Review of a minibinder against Flavonifractor plautii FlgN

The target was the FlgN protein of Flavonifractor plautii, or possibly one domain of it, and the binder was a helical miniprotein of 63 residues.

Target sequence: MEYSDYLALLSELCQLFDQISHVEQQKIDAVQGHALDELNEAMKREQALTLALRGCEQKRETLLTGLGLTGISLRDMPSHCPPEYRAETSRMVEQVLKGYAVLQAAQGSARTLTELELRRVDGELARRGVEPDAESHYQASPARPTGMKTDFRA

Starting binder sequence: MSEDFFEKFEKIFEKAEKVFEKSGDEEAKELLLSLMIIAYVYGDDETLEKLKNIIEKIKKELN

A model of the two together, with the target as the first chain:
């Protein structure tokens, strides 16, 4: 029931976000290289990391309850933690939020690349004499991840 | 946005399937492989469930 256990958990979250971001890069590489075996490995690892992230969030809620900080958001933790930990908490919270933002950008990049690849496939089919449907001028849209597999609540 | 992607994907897959039925050459296989990779990378659980029959067809044809 020590506050330092909560800080160690935040470090674990950063590590998970880094590992998941690496998996997103592996997925991007698989799209560009048409490498099904590499994609399957990345998807298996993503599933394991997603389960680990869920377990980490459950531990975070347990630690908050044991510390009497139930319901305090990650962003608000520096205002509610013991004063001697305020600077370290602020730094760790910033690192967690930055890691999550990097992960979201990686997921957005992967989505954008797959949309471009879909457009490439459609163009190749047109070259071979198979016309798309009348509404099929697919255009890359600004990809923002929605409902991504690695949803983490801050 | 996810619904627009699903509709476009399904239409493109239907075209790719016709090309593959006419000619099962390596280019046609590459296009099917790309569609499967796109589905896995793009898909959340809801989208993958909608696409599961298509994904299984692609796996069968690439096998």
């Amino acid at each position: 029931m020590e506050y330092s256990d909560y800080l160690a958990l935040l470090s674990e979250l950063c590590q998970l976000f880094d590992q998941i971001s690496h998996v997103e890069q592996q997925k991007i590489d698989a799209v560009q290289g048409h490498a099904l075996d590499e994609l399957n490995e990345a998807m298996k690892r993503e599933q394991a990391l997603t389960l680990a992230l869920r377990g980490c969030e459950q531990k975070r809620e347990t630690l908050l309850t044991g510390l009497g900080l139930t319901g305090i958001s990650l962003r608000d933790m520096p205002s509610h933690c013991p004063p001697e930990y305020r600077a370290e908490t602020s730094r760790m919270v910033e690192q967690v939020l930055k890691g999550y933002a990097v992960l979201q950008a990686a997921q957005g990049s992967a989505r954008t690349l797959t949309e471009l690849e879909l457009r490439r496939v459609d163009g190749e089919l047109a070259r071979r004499g198979v016309e798309p449907d009348a509404e099929s001028h697919y255009q890359a849209s600004p990809a923002r991840p929605t409902g991504m597999k690695t949803d983490f609540r801050a | 946005m996810s619904e627009d992607f699903f509709e476009k994907f399904e239409k493109i897959f239907e075209k790719a399937e016709k090309v593959f039925e006419k000619s099962g050459d390596e280019e046609a296989k590459e296009l099917l492989l790309s569609l499967m990779i796109i589905a896995y990378v793009y898909g959340d659980d809801e989208t993958l469930e909608k696409l599961k029959n298509i994904i299984e067809k692609i796996k069968k044809e690439l096998n």

The site was mostly helical and joined two parts of the target, a stretch around Val31, His34, Leu36 and Leu39 and a longer one running from about Arg111 to Arg128. The binder met it with its first two helices and the loop between them. All structures and changes in binding described here were computed, and none was checked by experiment. Each mutant was compared with its parent, the best design at that point.

1. The binder received arginine in place of Lys8, and the predicted outcome for binding was essentially no change. The lysine, on the first helix, had no steady partner. Arginine formed a salt bridge with the target's Glu115 but also lay near its like-charged Arg119, and binder Tyr42 lost its packing against Glu115. These effects may have cancelled, and the parent was kept.

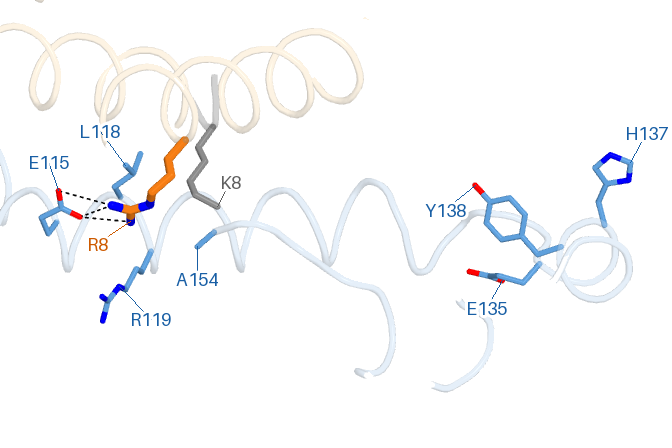
Arginine (orange) in place of Lys8 (gray), with target residues in blue, including Glu115, Leu118 and Arg119. These views use one predicted model apiece and draw its polar contacts as dashes; the description keeps to bonds found in a majority of the models.

2. This mutant carried arginine in place of Ser34 and was predicted to outperform the parent. The serine, on the second helix, had hydrogen-bonded to the target's His34, Glu117 and Arg120. Arginine lay against His34 and Val121 and formed a salt bridge with Glu117, so its long aliphatic stem and charged tip probably both suited this spot. Binder Phe9 also gained contact with target Leu118, while binder Glu30 lost both a salt bridge to target Arg120 and an unfavorable approach to Glu117. The mutant became the parent.

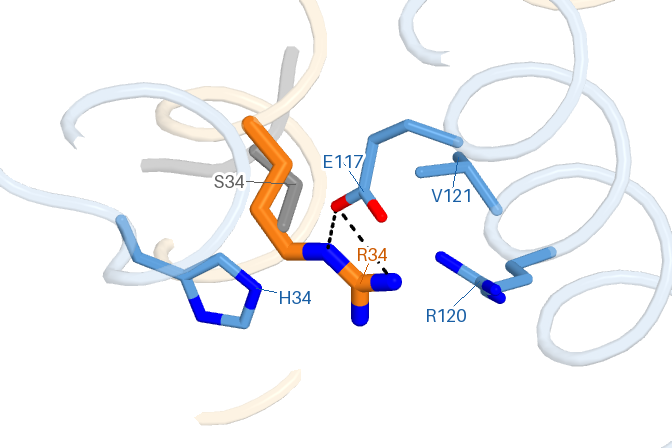
Arginine in place of Ser34, with target His34, Glu117, Arg120 and Val121.

3. With isoleucine in place of Phe9, predicted affinity fell far below the parent's. The phenylalanine, on the first helix, had rested against target Leu118. The mutant could not be placed on the target with confidence, so its contacts were unknown. A smaller, beta-branched side chain may have supported the binder's helices less well than the ring. Phe9 stayed.

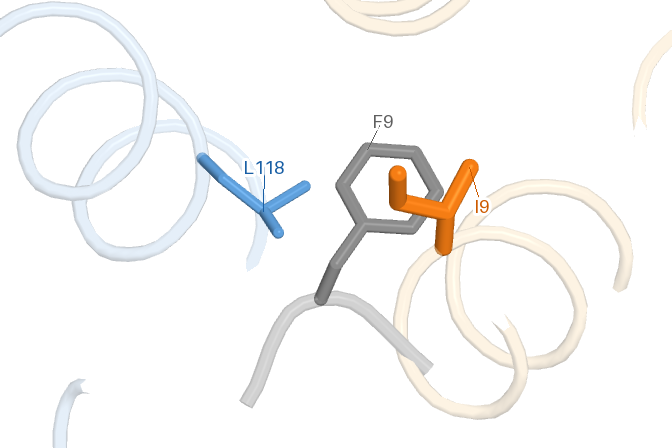
Isoleucine in place of Phe9, with target Leu118.

4. The mutant with histidine in place of Val41 was predicted to bind less tightly than the parent. On the second helix, valine had packed against the target's Lys27, Val31 and Leu39. Histidine kept the first two and added hydrogen bonds to target Thr114 and the backbone of Ala110, but gave up Leu39. The new bonds apparently did not repay the cost of putting a polar ring in a largely nonpolar patch, and valine was retained.

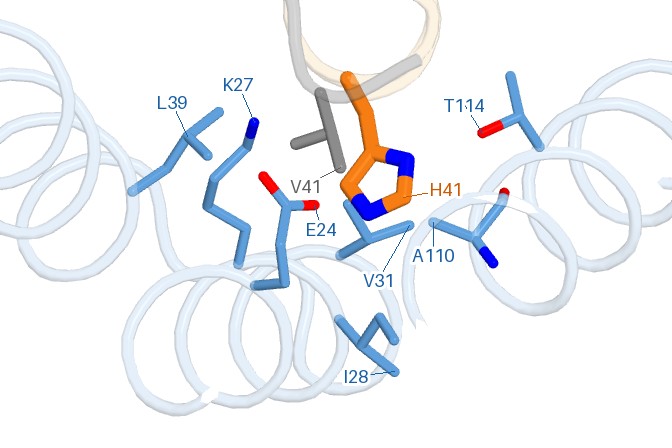
Histidine in place of Val41, with target residues including Lys27, Val31, Leu39, Ala110 and Thr114.

5. Arginine was again put in place of Lys8, now alongside Arg34, and the computed outcome was again no real change. Lysine already lay near the positive charge of target Arg119. Arginine kept that neighbor and added a salt bridge to target Glu115, while binder Phe9 lost contact with target Leu118. The added ion pair brought no evident net benefit and was not kept.

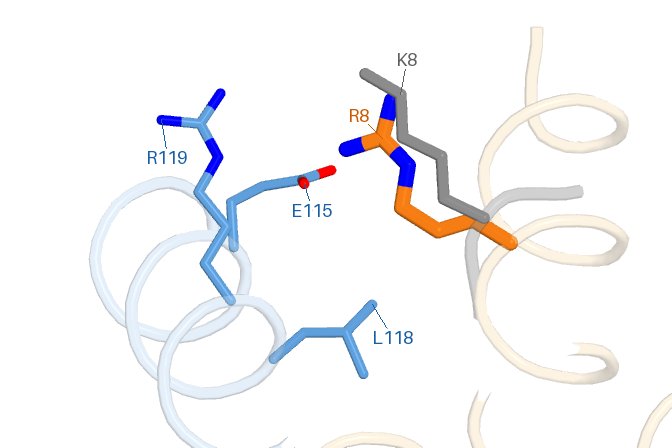
Arginine in place of Lys8, with the old binder overlaid on the new pose beside target Glu115, Leu118 and Arg119.

6. Carrying leucine in place of Ile12, the binder was predicted to underperform the parent by a wide margin. Isoleucine had reached from the first helix to the target's Leu118 and Asp122. No reliable pose emerged for the mutant. Because the two side chains are equal in size and similarly hydrophobic, the position of the branch probably mattered. The parent stood.

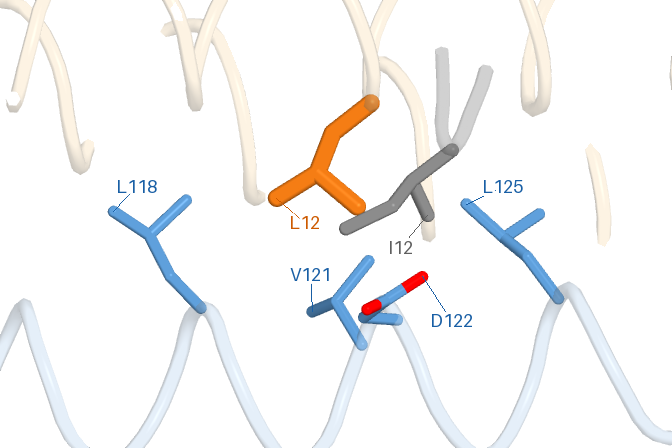
Leucine in place of Ile12, with target Leu118, Val121, Asp122 and Leu125.

7. With tyrosine in place of Lys22, computed affinity roughly matched the parent's. Neither side chain, late in the first helix, made steady contact with the target, which probably explained why so different a residue was tolerated. Binder Val19 gained a contact with target Arg128, to no apparent effect. The mutation was dropped.

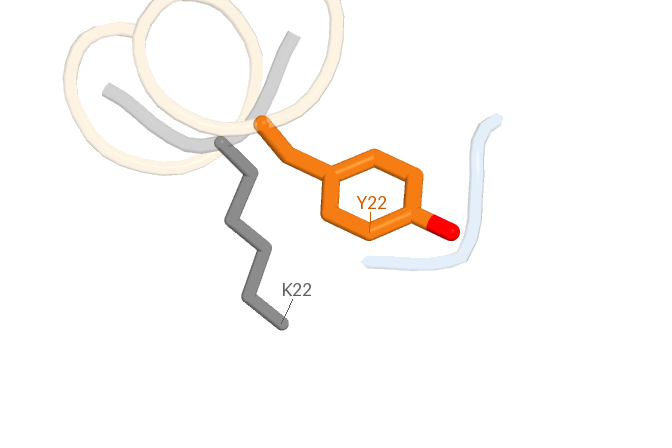
Tyrosine in place of Lys22, with the old binder overlaid on the new pose and no target residue near enough to draw.

8. The mutant with isoleucine in place of Phe5 was predicted to bind far less tightly than the parent. From early in the first helix, isoleucine still touched target Leu118, as the ring had, and reached Glu115 too. On the binder's second helix, however, Val41 lost the target's Lys27 and Val31 and Tyr42 lost Glu115, although Tyr40 gained Leu36. The ring may have helped seat that neighboring helix, and it was retained.

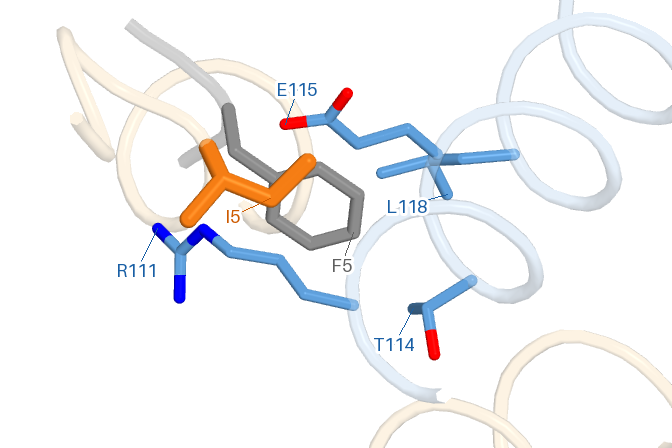
Isoleucine in place of Phe5, with target Arg111, Thr114, Glu115 and Leu118.

9. The binder received asparagine in place of Glu30, and the predicted outcome was an improvement. Glutamate, on the second helix, had hydrogen-bonded to target His34, which asparagine only grazed. The pose shifted, and binder Val19 came against target Arg128. The local contacts did not explain the gain, which may have come from the new seating. Asn30 was carried forward.

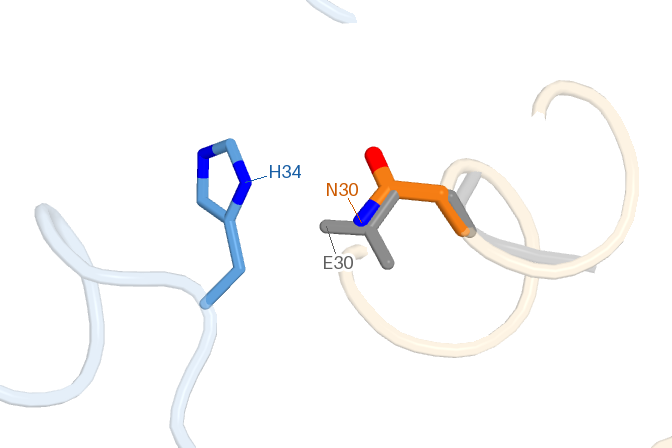
Asparagine in place of Glu30, with the old binder overlaid on the new pose beside target His34.

10. This mutant carried leucine in place of Tyr42 and surpassed the parent in predicted binding. Tyrosine, late in the second helix, had packed against the target's Arg111, Thr114 and Glu115 and hydrogen-bonded to Arg111. Leucine kept all three packing partners in a shifted pose. The hydrogen bond disappeared, as did one between binder Ser23 and target Arg128. A compact hydrophobic group perhaps fitted better against the nonpolar parts of the three side chains. The mutant became the parent.

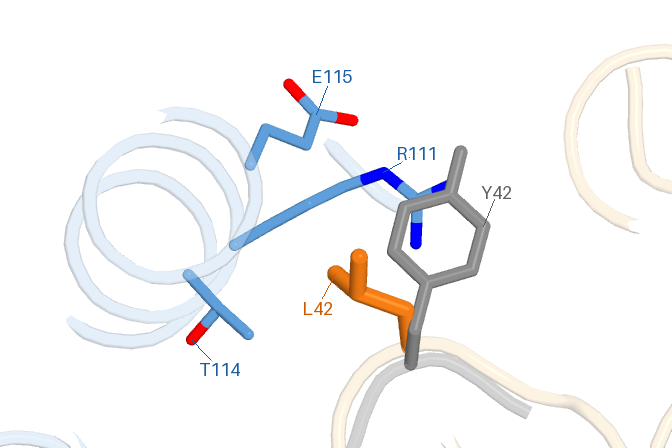
Leucine in place of Tyr42, with the old binder overlaid on the new pose beside target Arg111, Thr114 and Glu115.

11. With glutamate back in place of Asn30, modelled affinity stayed about level. In this parent asparagine hydrogen-bonded to target His34, and glutamate did the same while also packing against it. The earlier advantage of asparagine therefore seemed to depend on the surrounding design or pose. Asn30 remained.

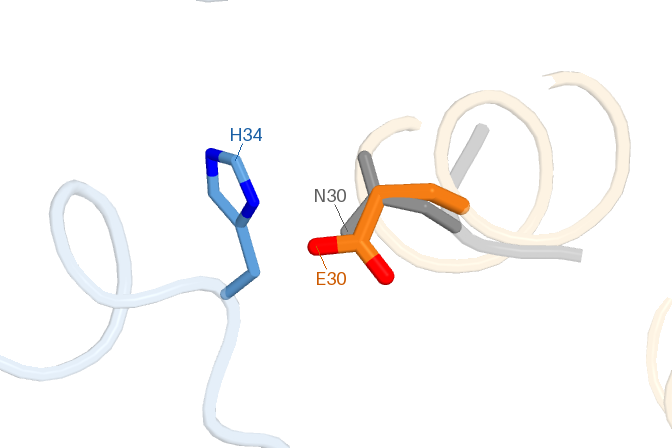
Glutamate in place of Asn30, with target His34.

12. The mutant with valine in place of Ile37 was expected to bind less tightly than the parent. Isoleucine, on the second helix, had touched the target's Val31, His34, Ala35, Leu36 and Leu39. One carbon shorter, valine no longer reached the loop residues His34 and Ala35, and binder Asn30 lost its hydrogen bond to His34. The patch probably needed the larger side chain to fill it, and Ile37 was kept.

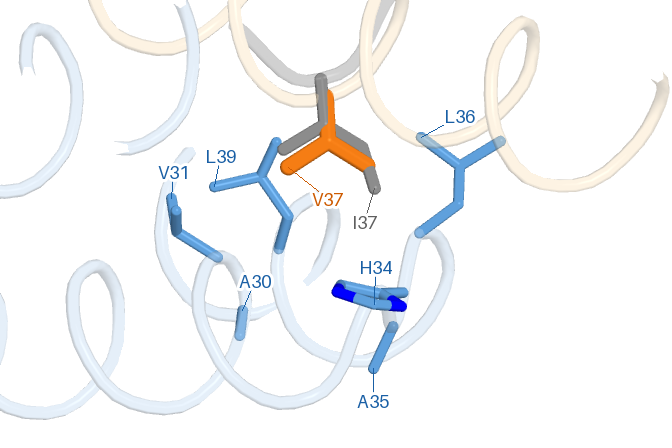
Valine in place of Ile37, with target Ala30, Val31, His34, Ala35, Leu36 and Leu39.

13. Leucine was put in place of Tyr40, and the predicted outcome was little or no change. From the second helix, tyrosine had covered the target's Leu36 and Leu39, whereas leucine touched only Leu39. The lost contact may have mattered little because binder Leu33 and Ile37 also lay against Leu36. The parent was unchanged.

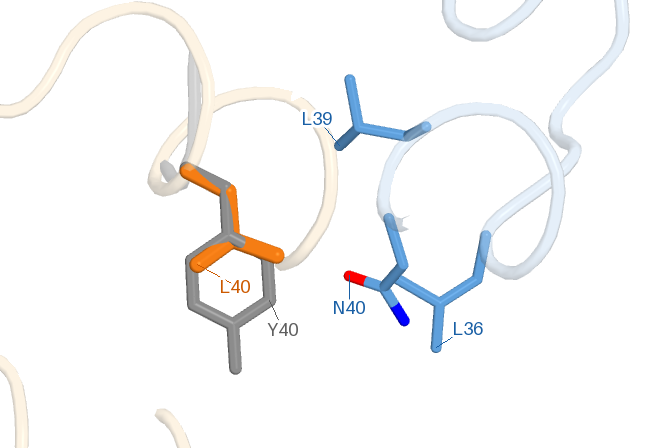
Leucine in place of Tyr40, with target Leu36, Leu39 and Asn40.

14. Carrying threonine in place of Arg34, the binder fell far short of the parent in predicted binding. Threonine preserved the hydrogen bond to target His34 and the packing against His34 and Val121, but merely touched Glu117, where arginine had formed a salt bridge. Binder Lys8, Lys15 and Asn30 each lost a contact too. Together with the earlier gain over serine, this suggested that a small hydroxyl side chain could not replace arginine's reach and charge. Arg34 stayed.

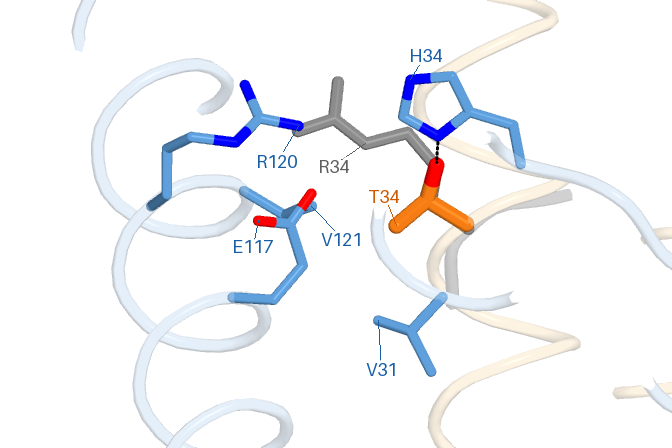
Threonine in place of Arg34, with target Val31, His34, Glu117, Arg120 and Val121.

15. With leucine in place of Ile12, now in the parent bearing Asn30 and Leu42, predicted affinity decreased. Leucine kept isoleucine's contact with target Asp122 but lost Leu118, and the pose shifted. Binder Phe5 and Lys8 also left Leu118, although Phe9 gained it, and binder Lys15 lost its salt bridge to Asp122. Both leucine mutants thus suggested that isoleucine's shape helped hold the first helix in register, and it was retained.

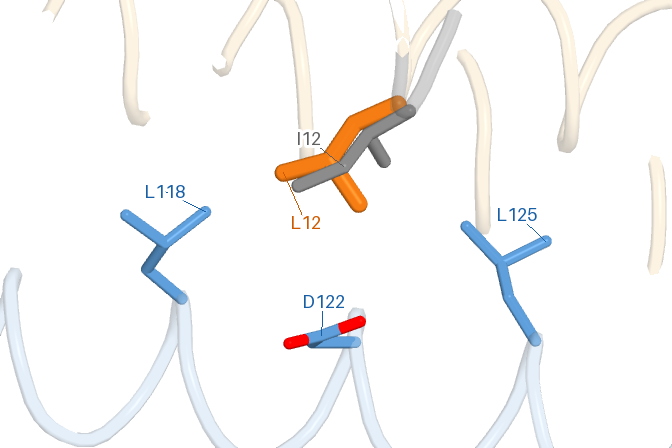
Leucine in place of Ile12, with the old binder overlaid on the new pose beside target Leu118, Asp122 and Leu125.

16. The mutant with leucine in place of Asp25 was computed to bind much less tightly than the parent. Aspartate, in the binder's loop, had formed a salt bridge with target Arg128, while leucine found no lasting partner. The pose moved, and binder Phe5, Ile12 and Val19 lost contact with the target's Leu118, Asp122 and Leu125, respectively. Aspartate probably anchored this end of the interface and may also have shaped the loop. It was kept.

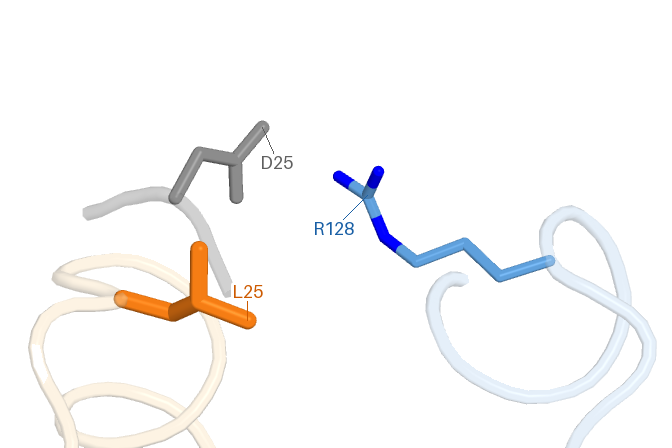
Leucine in place of Asp25, with target Arg128.

17. The binder received leucine in place of Lys8, and the predicted outcome was no appreciable change. In this parent lysine already lay against target Leu118. Leucine kept that contact and added target Tyr138, while binder Lys15 gained target Val130. As with arginine here, extra contacts brought no advantage, suggesting a tolerant position. The mutation was not adopted.

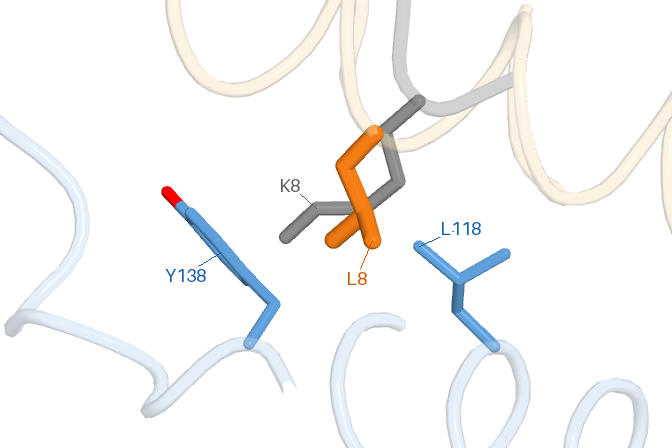
Leucine in place of Lys8, with target Leu118 and Tyr138.

The best design was mutant 10, which combined asparagine in place of Glu30, arginine in place of Ser34 and leucine in place of Tyr42. It was predicted to bind far better than the starting binder, and its interface was modelled with confidence.

Final binder sequence: MSEDFFEKFEKIFEKAEKVFEKSGDEEAKNLLLRLMIIAYVLGDDETLEKLKNIIEKIKKELN

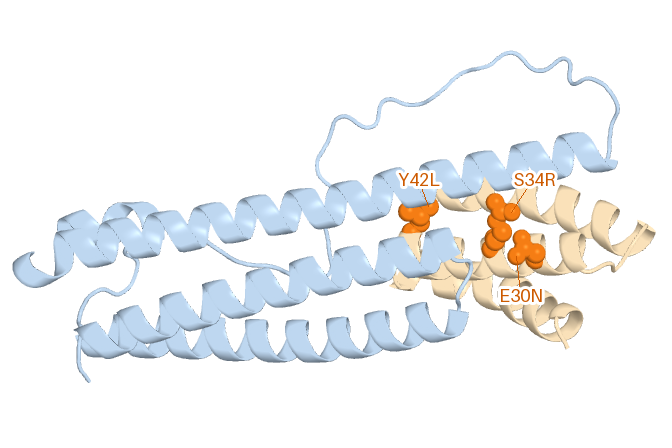
The final complex, with the target in pale blue, the binder in pale orange and the side chains that differ from the start as orange spheres.

On the binder's second helix, the predictions favored a long, positive side chain at position 34, where arginine paired with target Glu117 and lay against His34 and Val121. Beyond it they favored closely fitting aliphatic residues: isoleucine at 37 against the target's His34 loop, valine at 41 by its Leu39, and leucine at 42 against its Arg111, Thr114 and Glu115. On the first helix they favored phenylalanine at 5 and 9 and isoleucine at 12, around target Leu118, and in the loop an aspartate at 25 facing target Arg128.

Binder positions 8, 22 and 40 tolerated the replacements tried, and asparagine at 30 was preferred in only one background. The predictions argued against small polar residues at 34, shortening 37, a polar ring at 41 and a hydrophobic residue at 25. They also disfavored the seemingly mild hydrophobic exchanges at 5, 9 and 12, where shape appeared to matter as well as hydrophobicity.